Fitting an antibody to a ribosomal subunit interface protein

The site on this ribosomal subunit interface protein from the Parcubacteria group posed a mixed chemical problem. Greasy side chains on its strands and helices lay beside polar loops, so an antibody Fv had to cover the former without burying the latter's hydrogen-bonding groups unpaired. No experiment supports the structures or binding outcomes described here; all were computed.

Target sequence: MRINIKATNFELTAAIKSHVEEKFGALDKYFDNIQGVDVELGLITKGQQKGEIYFCEANVSVPKKLIRFRKEYEDMMKAINDVKKGIQNEIQKYKEMLRS

Starting Fv: VH: QVQLVQSGGEVKKPGASVKVSCKASGYTKTNRFISWVRQAPGQGLEWMGWIEFSLEIVNYEQKFQGRVTMTTDTSTGTAYMELRSLTSDDTAVYYCARGLGPKGNPGSIAVFAVWGQGTTVTVSS VL: DIQLTQSPDSLAVSLGERATINCKSSQSLLDSDSGENLLAWYQQKPGQPPKLLIYWASTRESGVPDRFSGSGSGTDFTLTISSLQAEDVAVYYCQQLDIIKATFGGGTKVDIK

This is the structural model for those sequences.
Amino acid sequence: MRINIKATNFELTAAIKSHVEEKFGALDKYFDNIQGVDVELGLITKGQQKGEIYFCEANVSVPKKLIRFRKEYEDMMKAINDVKKGIQNEIQKYKEMLRS
Amino acid sequence: QVQLVQSGGEVKKPGASVKVSCKASGYTKTNRFISWVRQAPGQGLEWMGWIEFSLEIVNYEQKFQGRVTMTTDTSTGTAYMELRSLTSDDTAVYYCARGLGPKGNPGSIAVFAVWGQGTTVTVSS
Amino acid sequence: DIQLTQSPDSLAVSLGERATINCKSSQSLLDSDSGENLLAWYQQKPGQPPKLLIYWASTRESGVPDRFSGSGSGTDFTLTISSLQAEDVAVYYCQQLDIIKATFGGGTKVDIK
Repeated sequence: MRINIKATNFELTAAIKSHVEEKFGALDKYFDNIQGVDVELGLITKGQQKGEIYFCEANVSVPKKLIRFRKEYEDMMKAINDVKKGIQNEIQKYKEMLRS
Repeated sequence: QVQLVQSGGEVKKPGASVKVSCKASGYTKTNRFISWVRQAPGQGLEWMGWIEFSLEIVNYEQKFQGRVTMTTDTSTGTAYMELRSLTSDDTAVYYCARGLGPKGNPGSIAVFAVWGQGTTVTVSS
Repeated sequence: DIQLTQSPDSLAVSLGERATINCKSSQSLLDSDSGENLLAWYQQKPGQPPKLLIYWASTRESGVPDRFSGSGSGTDFTLTISSLQAEDVAVYYCQQLDIIKATFGGGTKVDIK
């Protein structure tokens, strides 16, 4: 499974890269035909007055569908974890649609 | 209240390195960015970059790219700034600073509400 | 890159008189999403670290006396000390609030005439 990671407004560290690869790599447990995962992480440079200075966006390619999930949070690890959880839930809905 | 306490002043020879520490007293989980700002004698404030405390993500001002390394130790609540290949032009007071977030919210990393006392670094032969 | 130009470089003002410090930005600091101008003002007394006075161009930090006020929008900003006190002798800096590059102005030294 291919995982691409893009960092916006900061330099991607090995620790963050490994965390993203571990979290989104685990999606194989939920669907064995994931064709690709594109993850963008970033700092929001303006509007930080709300305290949500990080975003995570994932685009997960499955047969005939692109599953997209994005969140803005005050904590980058929370953003990664919750986007992975959101993608996991969307994959489950996609699988249920295939069975009905 | 949050205080930033820096390591003591240092005298260095040209070509050496210096590592300045900045310990957050009363550390909270709210604003986790530490900026480093220096001031040469009789000069203005010069931003050097920032580090995110727990993840160690960094943003260095281009002038210092390749000569500066910023790190943290989450177990002690301490940030570090190391400047290498010192010249007399690096003689300055080095400050650490952090924001507390506008409107009382954590999140504004560019509004420097809290400053360390400064660390004087003198580079002379 | 955004450049901040402060004027004047130095200023002498009699006790109780108004001091006015200008900061001009090479690009607009107005953030259209928040409606805020992304500029701060700092005071630095001799031998001390800088102290935050004003953020978002006009919002006074907690504990800062009412005689300090900030104004302006876009590219032109002003720090005003309505009635100069002896303890206001300091250098004043403006700063842009972009986290990618936190640029400071060159400073304005304020003295008592």

Antibody residues carry H: or L: for the heavy or light chain and are numbered sequentially along each chain. Target residues have no prefix. Each mutant was built from and compared with the baseline, the best design up to that point.

The first mutant paired H:I109F with L:D98S, replacing residues that grazed I53 and T45, respectively. The predicted effect on binding was roughly neutral, and the baseline stood. H:F109 found no steady contact and L:S98 only brushed Q48, suggesting that both positions were peripheral.

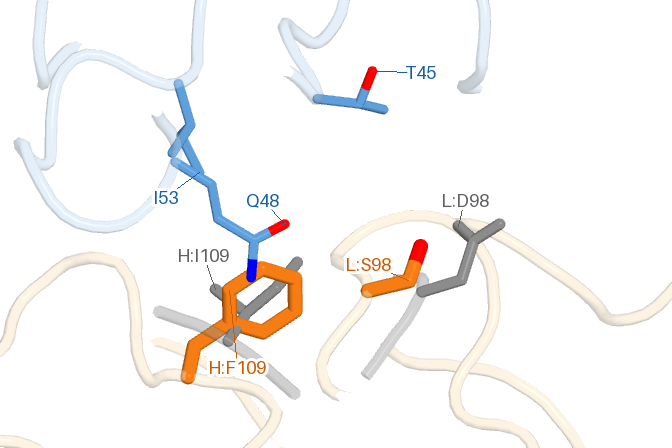
H:I109F and L:D98S near T45, Q48 and I53, with old side chains gray, new ones orange and target residues blue. Only one of the repeated predictions is pictured each time, with dashes for its possible hydrogen bonds; the text counts only contacts that most of the models share.

Next came H:F33D, H:L55I, H:V58T and L:I99R. The old side chains lay against I53, M77, E11 (lightly) and T45, in that order. The modelled mutant held the target far less firmly. It had no reliable placement, perhaps because charges had replaced nonpolar contact surfaces.

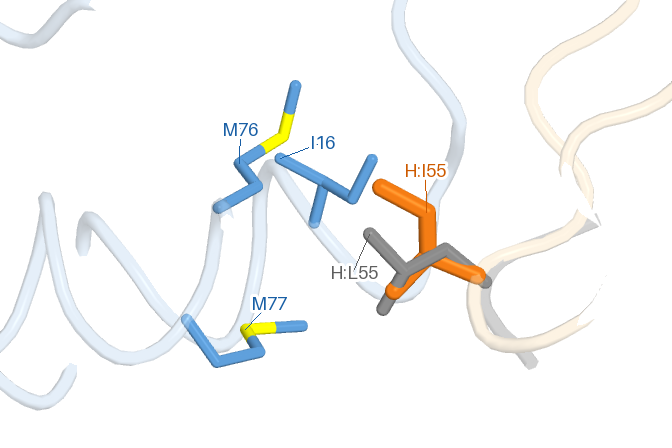
H:L55I near I16, M76 and M77, overlaid on the baseline pose.

H:E56N, H:I57K and H:N59D altered heavy CDR2. H:I57 nestled among F10, I16, Y54 and M76, while H:E56 skimmed T13 and H:N59 skimmed N9. Predicted binding was much worse than the baseline's. No dependable complex emerged; pushing lysine into a hydrophobic cluster was a plausible cause.

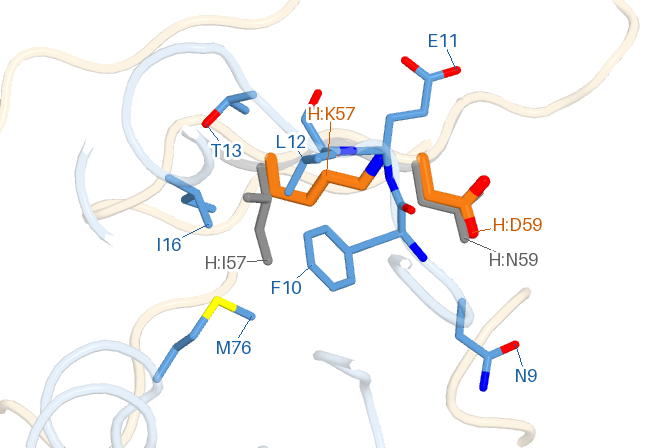
H:I57K and H:N59D near N9, F10, I16 and M76, overlaid on the baseline pose.

H:F33Y was combined with H:F112L. H:F33 rested on I53, and H:F112 had no lasting target contact. Computed affinity increased greatly, and this mutant became the baseline. The new hydroxyl let H:Y33 hydrogen-bond to Y54, and L:D33 gained a bond to the G47 backbone. Tyrosine offered the more direct explanation, although H:L112, still out of contact, might have helped indirectly.

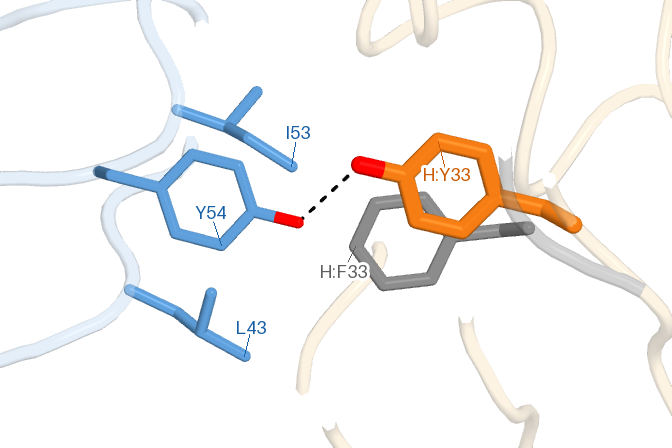
H:F33Y beside L43, I53 and Y54.

In light CDR3, L:D98G and L:I99L replaced an aspartate that brushed T45 and Q48 and an isoleucine that now leaned on I53. This mutant was predicted to engage the target far less strongly. L:L99 reached Q48 and I53, but L:G98 touched nothing steadily, and the L:D33 bond to G47 and the contact of L:W56 with Q49 disappeared. Glycine's flexibility or leucine's different branching may have shifted the light chain.

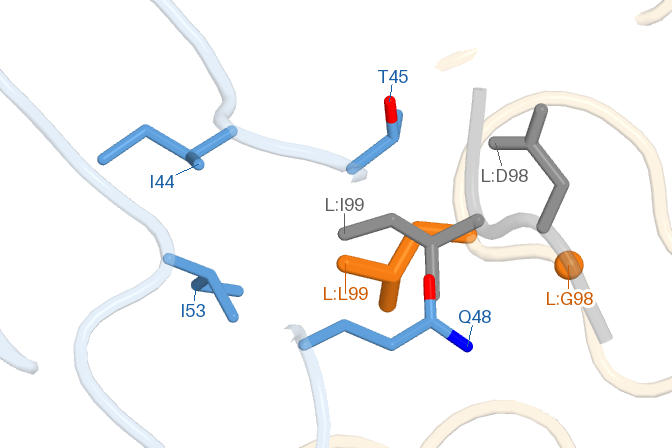
L:I99L and L:D98G near T45, Q48 and I53.

Another mutant carried H:L55M, H:I57L, H:G107L and L:S34E. The original residues met M77, the cluster around M76, the edge of Q48, and Q49, respectively. It was likely a far poorer binder. Its position was unresolved, leaving altered hydrophobic shape, added bulk and new charge all under suspicion.

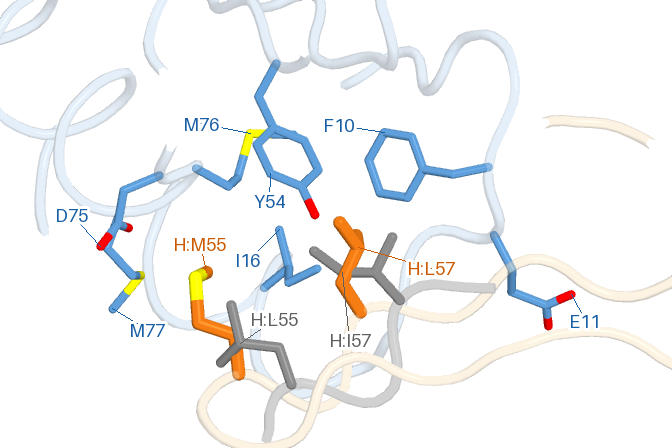
H:I57L and H:L55M near F10, Y54, M76 and M77.

H:Y33F, H:W50M, H:P106T and L:S34L changed the partner of Y54, a tryptophan on L43, a proline against G51 and I53, and a serine on Q49. The predicted effect was a large reduction in binding. No trustworthy arrangement was found. Phenylalanine could not keep the bond to Y54, but the starting design had docked with it, so other swaps probably contributed.

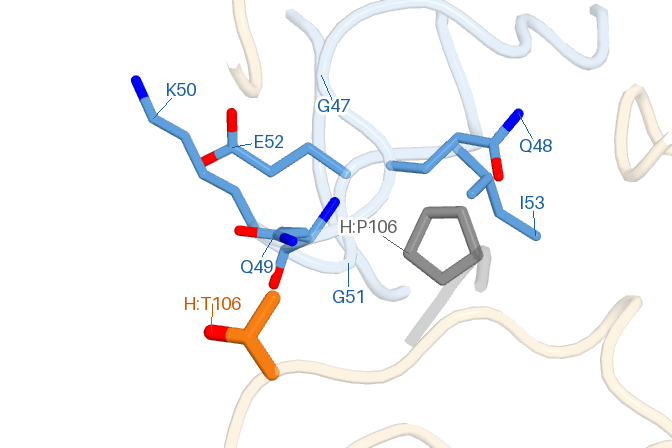
H:P106T near G51 and I53, overlaid on the baseline pose.

L:E36K and L:D98L removed two acids, one lying against Q49 and the other just reaching T45 and Q48. In the prediction, the binder held the target much less firmly. Its orientation was uncertain, and these modest contacts did not explain so large a loss.

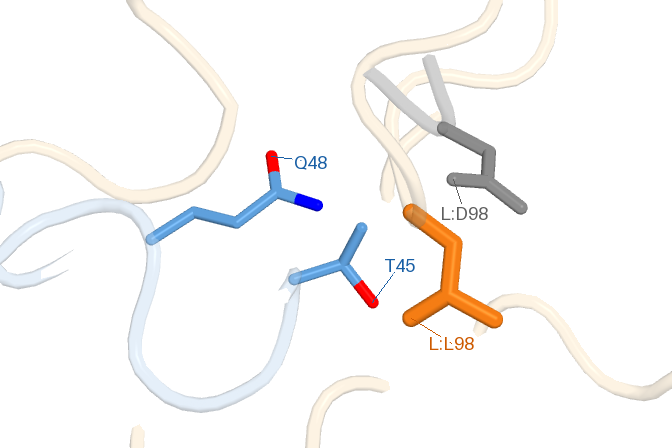
L:D98L near T45 and Q48, overlaid on the baseline pose.

H:L55F and H:G107R enlarged the leucine on M77 and the glycine bordering Q48. Computed binding was far worse. The complex did not settle convincingly. Aromatic rings generally suit methionine, so arginine crowding a tight loop was the likelier, though unproven, cause.

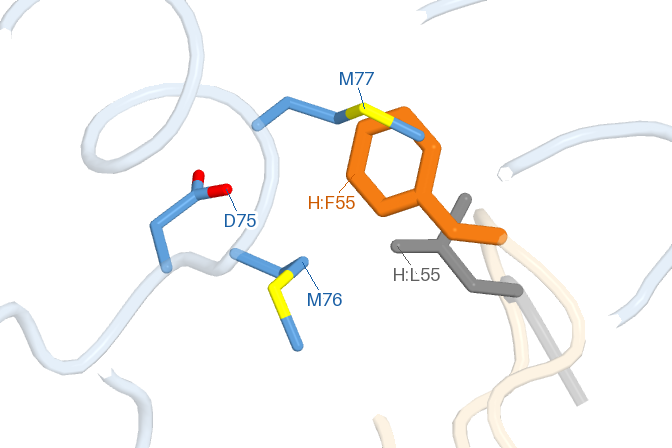
H:L55F near D75, M76 and M77.

H:P106I and L:S32P exchanged the proline on G51 and I53 and a serine with no steady partner. Predicted affinity decreased. H:I106 kept the proline's contacts and L:P32 added none, so the cost may have come from changed loop stiffness.

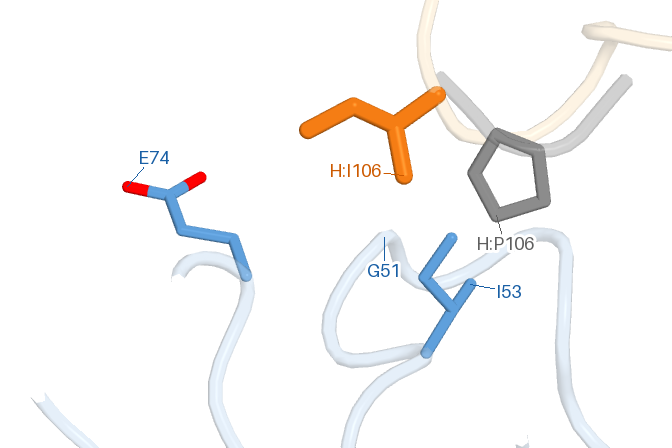
H:P106I near G51, I53 and E74, with the old binder overlaid on the new pose.

H:I57S and H:P106N put polar side chains in place of those facing the M76 cluster and the G51 and I53 surface. The modelled mutant engaged the target far less strongly. It lacked a credible binding position, consistent with losing nonpolar cover at both places.

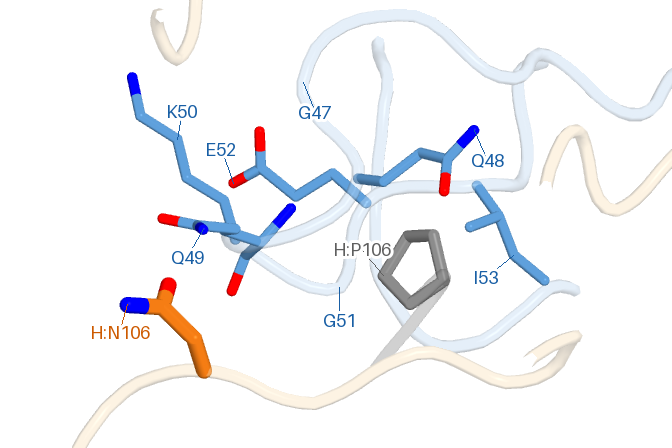
H:P106N near G51 and I53, overlaid on the baseline pose.

H:S54E, H:L55Y and H:V58I came together. H:S54 had no steady partner, H:L55 lay on M77, and H:V58 shared a backbone hydrogen bond with E11. This was likely a better binder, and it became the baseline. H:E54 stayed out of contact, while H:Y55 and H:I58 kept the old partners. H:R32 gained a salt bridge to D75, the H:G107 backbone bonded to Q48, and L:D31 took over the G47 bond from L:D33, although H:I57 left I16 and H:P106 left G51. A small resettling of the whole interface may have produced the gain.

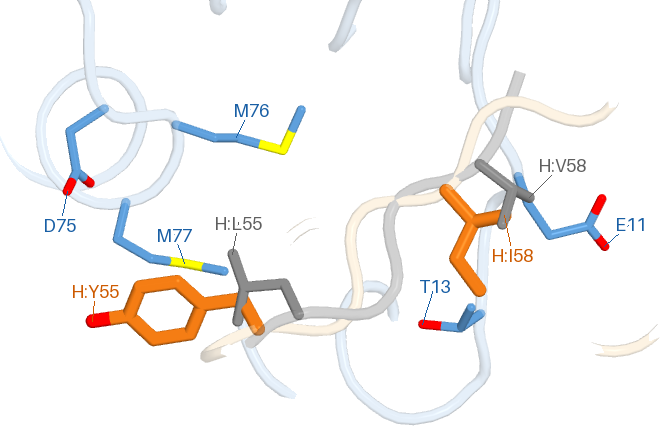
H:L55Y and H:V58I near E11, D75 and M77.

H:I57L, H:I58V, L:D98Y and L:I100L followed. H:I57 covered Y54 and M76, H:I58 bonded to E11, L:D98 lay on T45, and L:I100 spanned N9, L43 and T45. The computed effect was a steep reduction in binding. No reliable complex formed, possibly because leucine could not reproduce isoleucine's fit or the tyrosine was too bulky.

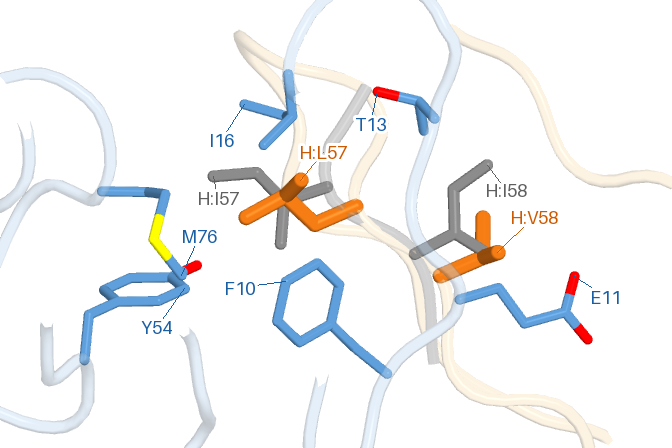
H:I57L and H:I58V near E11, Y54 and M76.

H:N105L, L:S34D, L:L38T and L:I99M surrounded the target's glutamines. H:N105 and L:S34 hydrogen-bonded to Q49, L:L38 pressed on Q48, and L:I99 touched I53 and bonded to Q48 through its backbone. The mutant was expected to hold the target far less firmly. L:D34 still lay on Q49 and L:M99 met L43 and I53, but those hydrogen bonds vanished, as did the ones from H:G107 and L:D31 to Q48. L:T38 lost contact. Unravelling this polar network probably explained the decline.

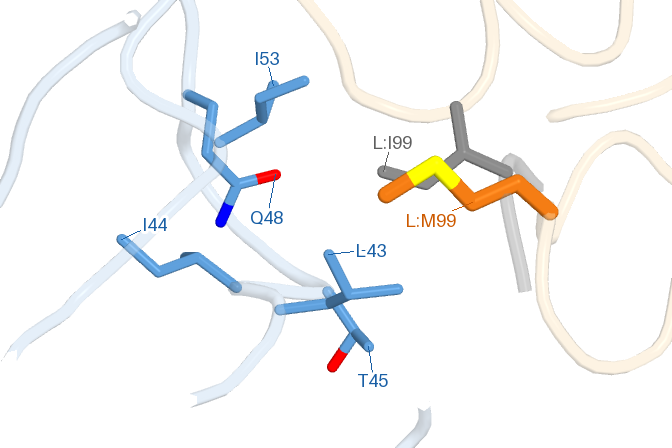
L:I99M near L43, Q48 and I53.

L:D31N, L:L38F, L:T59K and L:A102P were confined to the light chain. L:D31 bonded to the G47 and Q48 backbone, L:L38 rested on Q48, and the others had no steady contact. Predicted binding was better, making this the new baseline. L:N31 bonded instead to the T45 backbone, L:F38 stayed on Q48, and H:N59 and L:I99 gained contact with L43, while some contacts elsewhere lapsed. Asparagine can donate to a carbonyl, and a ring offers glutamine a broad face, but neither swap was tested alone.

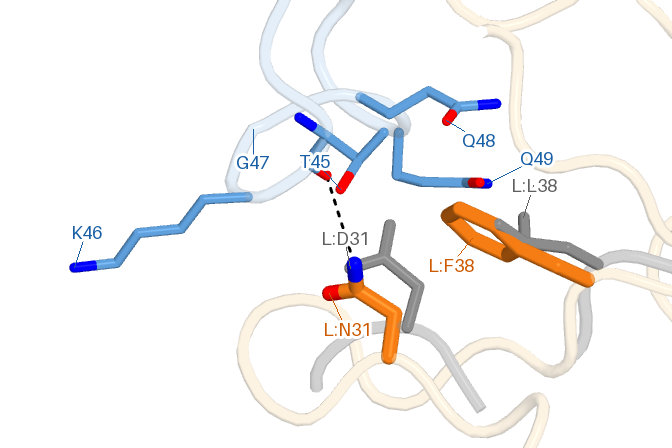
L:D31N and L:L38F near T45, G47 and Q48.

H:Y33F, H:N59D, H:N105Y and L:N31R replaced the residue on L43 (H:N59) and the hydrogen-bond partners of Y54, Q49 and T45. Computed affinity fell sharply. The binder could not be placed with confidence, plausibly because several polar anchors were disturbed at once.

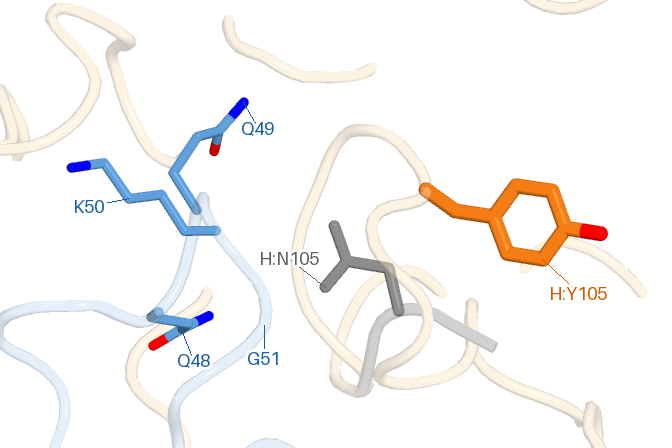
H:N105Y near Q48, Q49 and G51, overlaid on the baseline pose.

H:Y55V and H:I58L changed the tyrosine on M77 and the isoleucine paired with the E11 backbone. The mutant was predicted to engage the target less strongly. Both contacts survived, and H:L58 also lay against E11. Valine may have covered M77 less fully, though the contacts did not settle the cause.

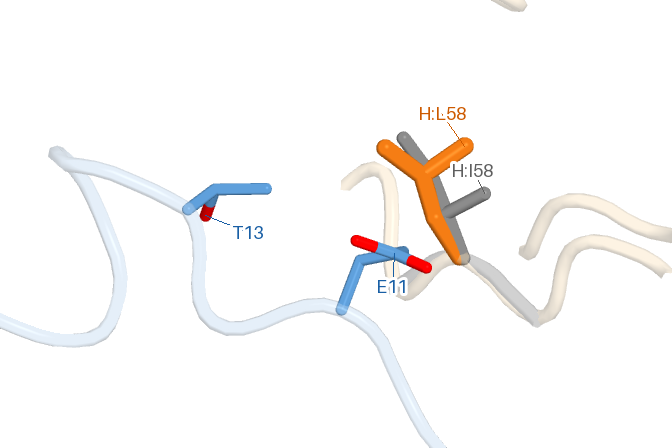
H:I58L near E11 and T13.

The best design therefore carried H:F33Y, H:S54E, H:L55Y, H:V58I, H:F112L, L:D31N, L:L38F, L:T59K and L:A102P. It had a confidently modelled interface and was predicted to bind far better than the starting Fv.

Final Fv: VH: QVQLVQSGGEVKKPGASVKVSCKASGYTKTNRYISWVRQAPGQGLEWMGWIEFEYEIINYEQKFQGRVTMTTDTSTGTAYMELRSLTSDDTAVYYCARGLGPKGNPGSIAVLAVWGQGTTVTVSS VL: DIQLTQSPDSLAVSLGERATINCKSSQSLLNSDSGENFLAWYQQKPGQPPKLLIYWASKRESGVPDRFSGSGSGTDFTLTISSLQAEDVAVYYCQQLDIIKPTFGGGTKVDIK

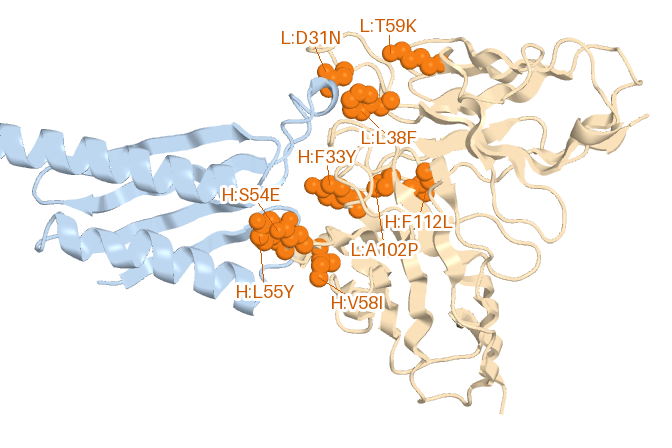
The final complex, with the target pale blue, the binder pale orange and side chains differing from the start as orange spheres.

The predictions favored hydrophobic cover for the target's strands and helices: H:I57 on Y54 and M76, H:Y55 on M77, H:W50 and L:I100 on L43, and H:P106 and L:I99 on I53. Around this core they favored specific polar pairs, namely H:Y33 with Y54, H:R32 with D75, and the H:I58 backbone with E11. The stretch from T45 to Q49 was best served by neutral amides at L:31 and H:105, phenylalanine at L:38, and backbone bonds to Q48 from H:G107, L:L97 and L:I99.

The predictions disfavored mutants that put charge or polarity into the hydrophobic contacts, enlarged H:G107, removed H:P106, or replaced the isoleucines at H:57, L:99 and L:100, even with leucine. Because swaps always came in groups, these preferences were inferred from combinations and were not established for any single residue.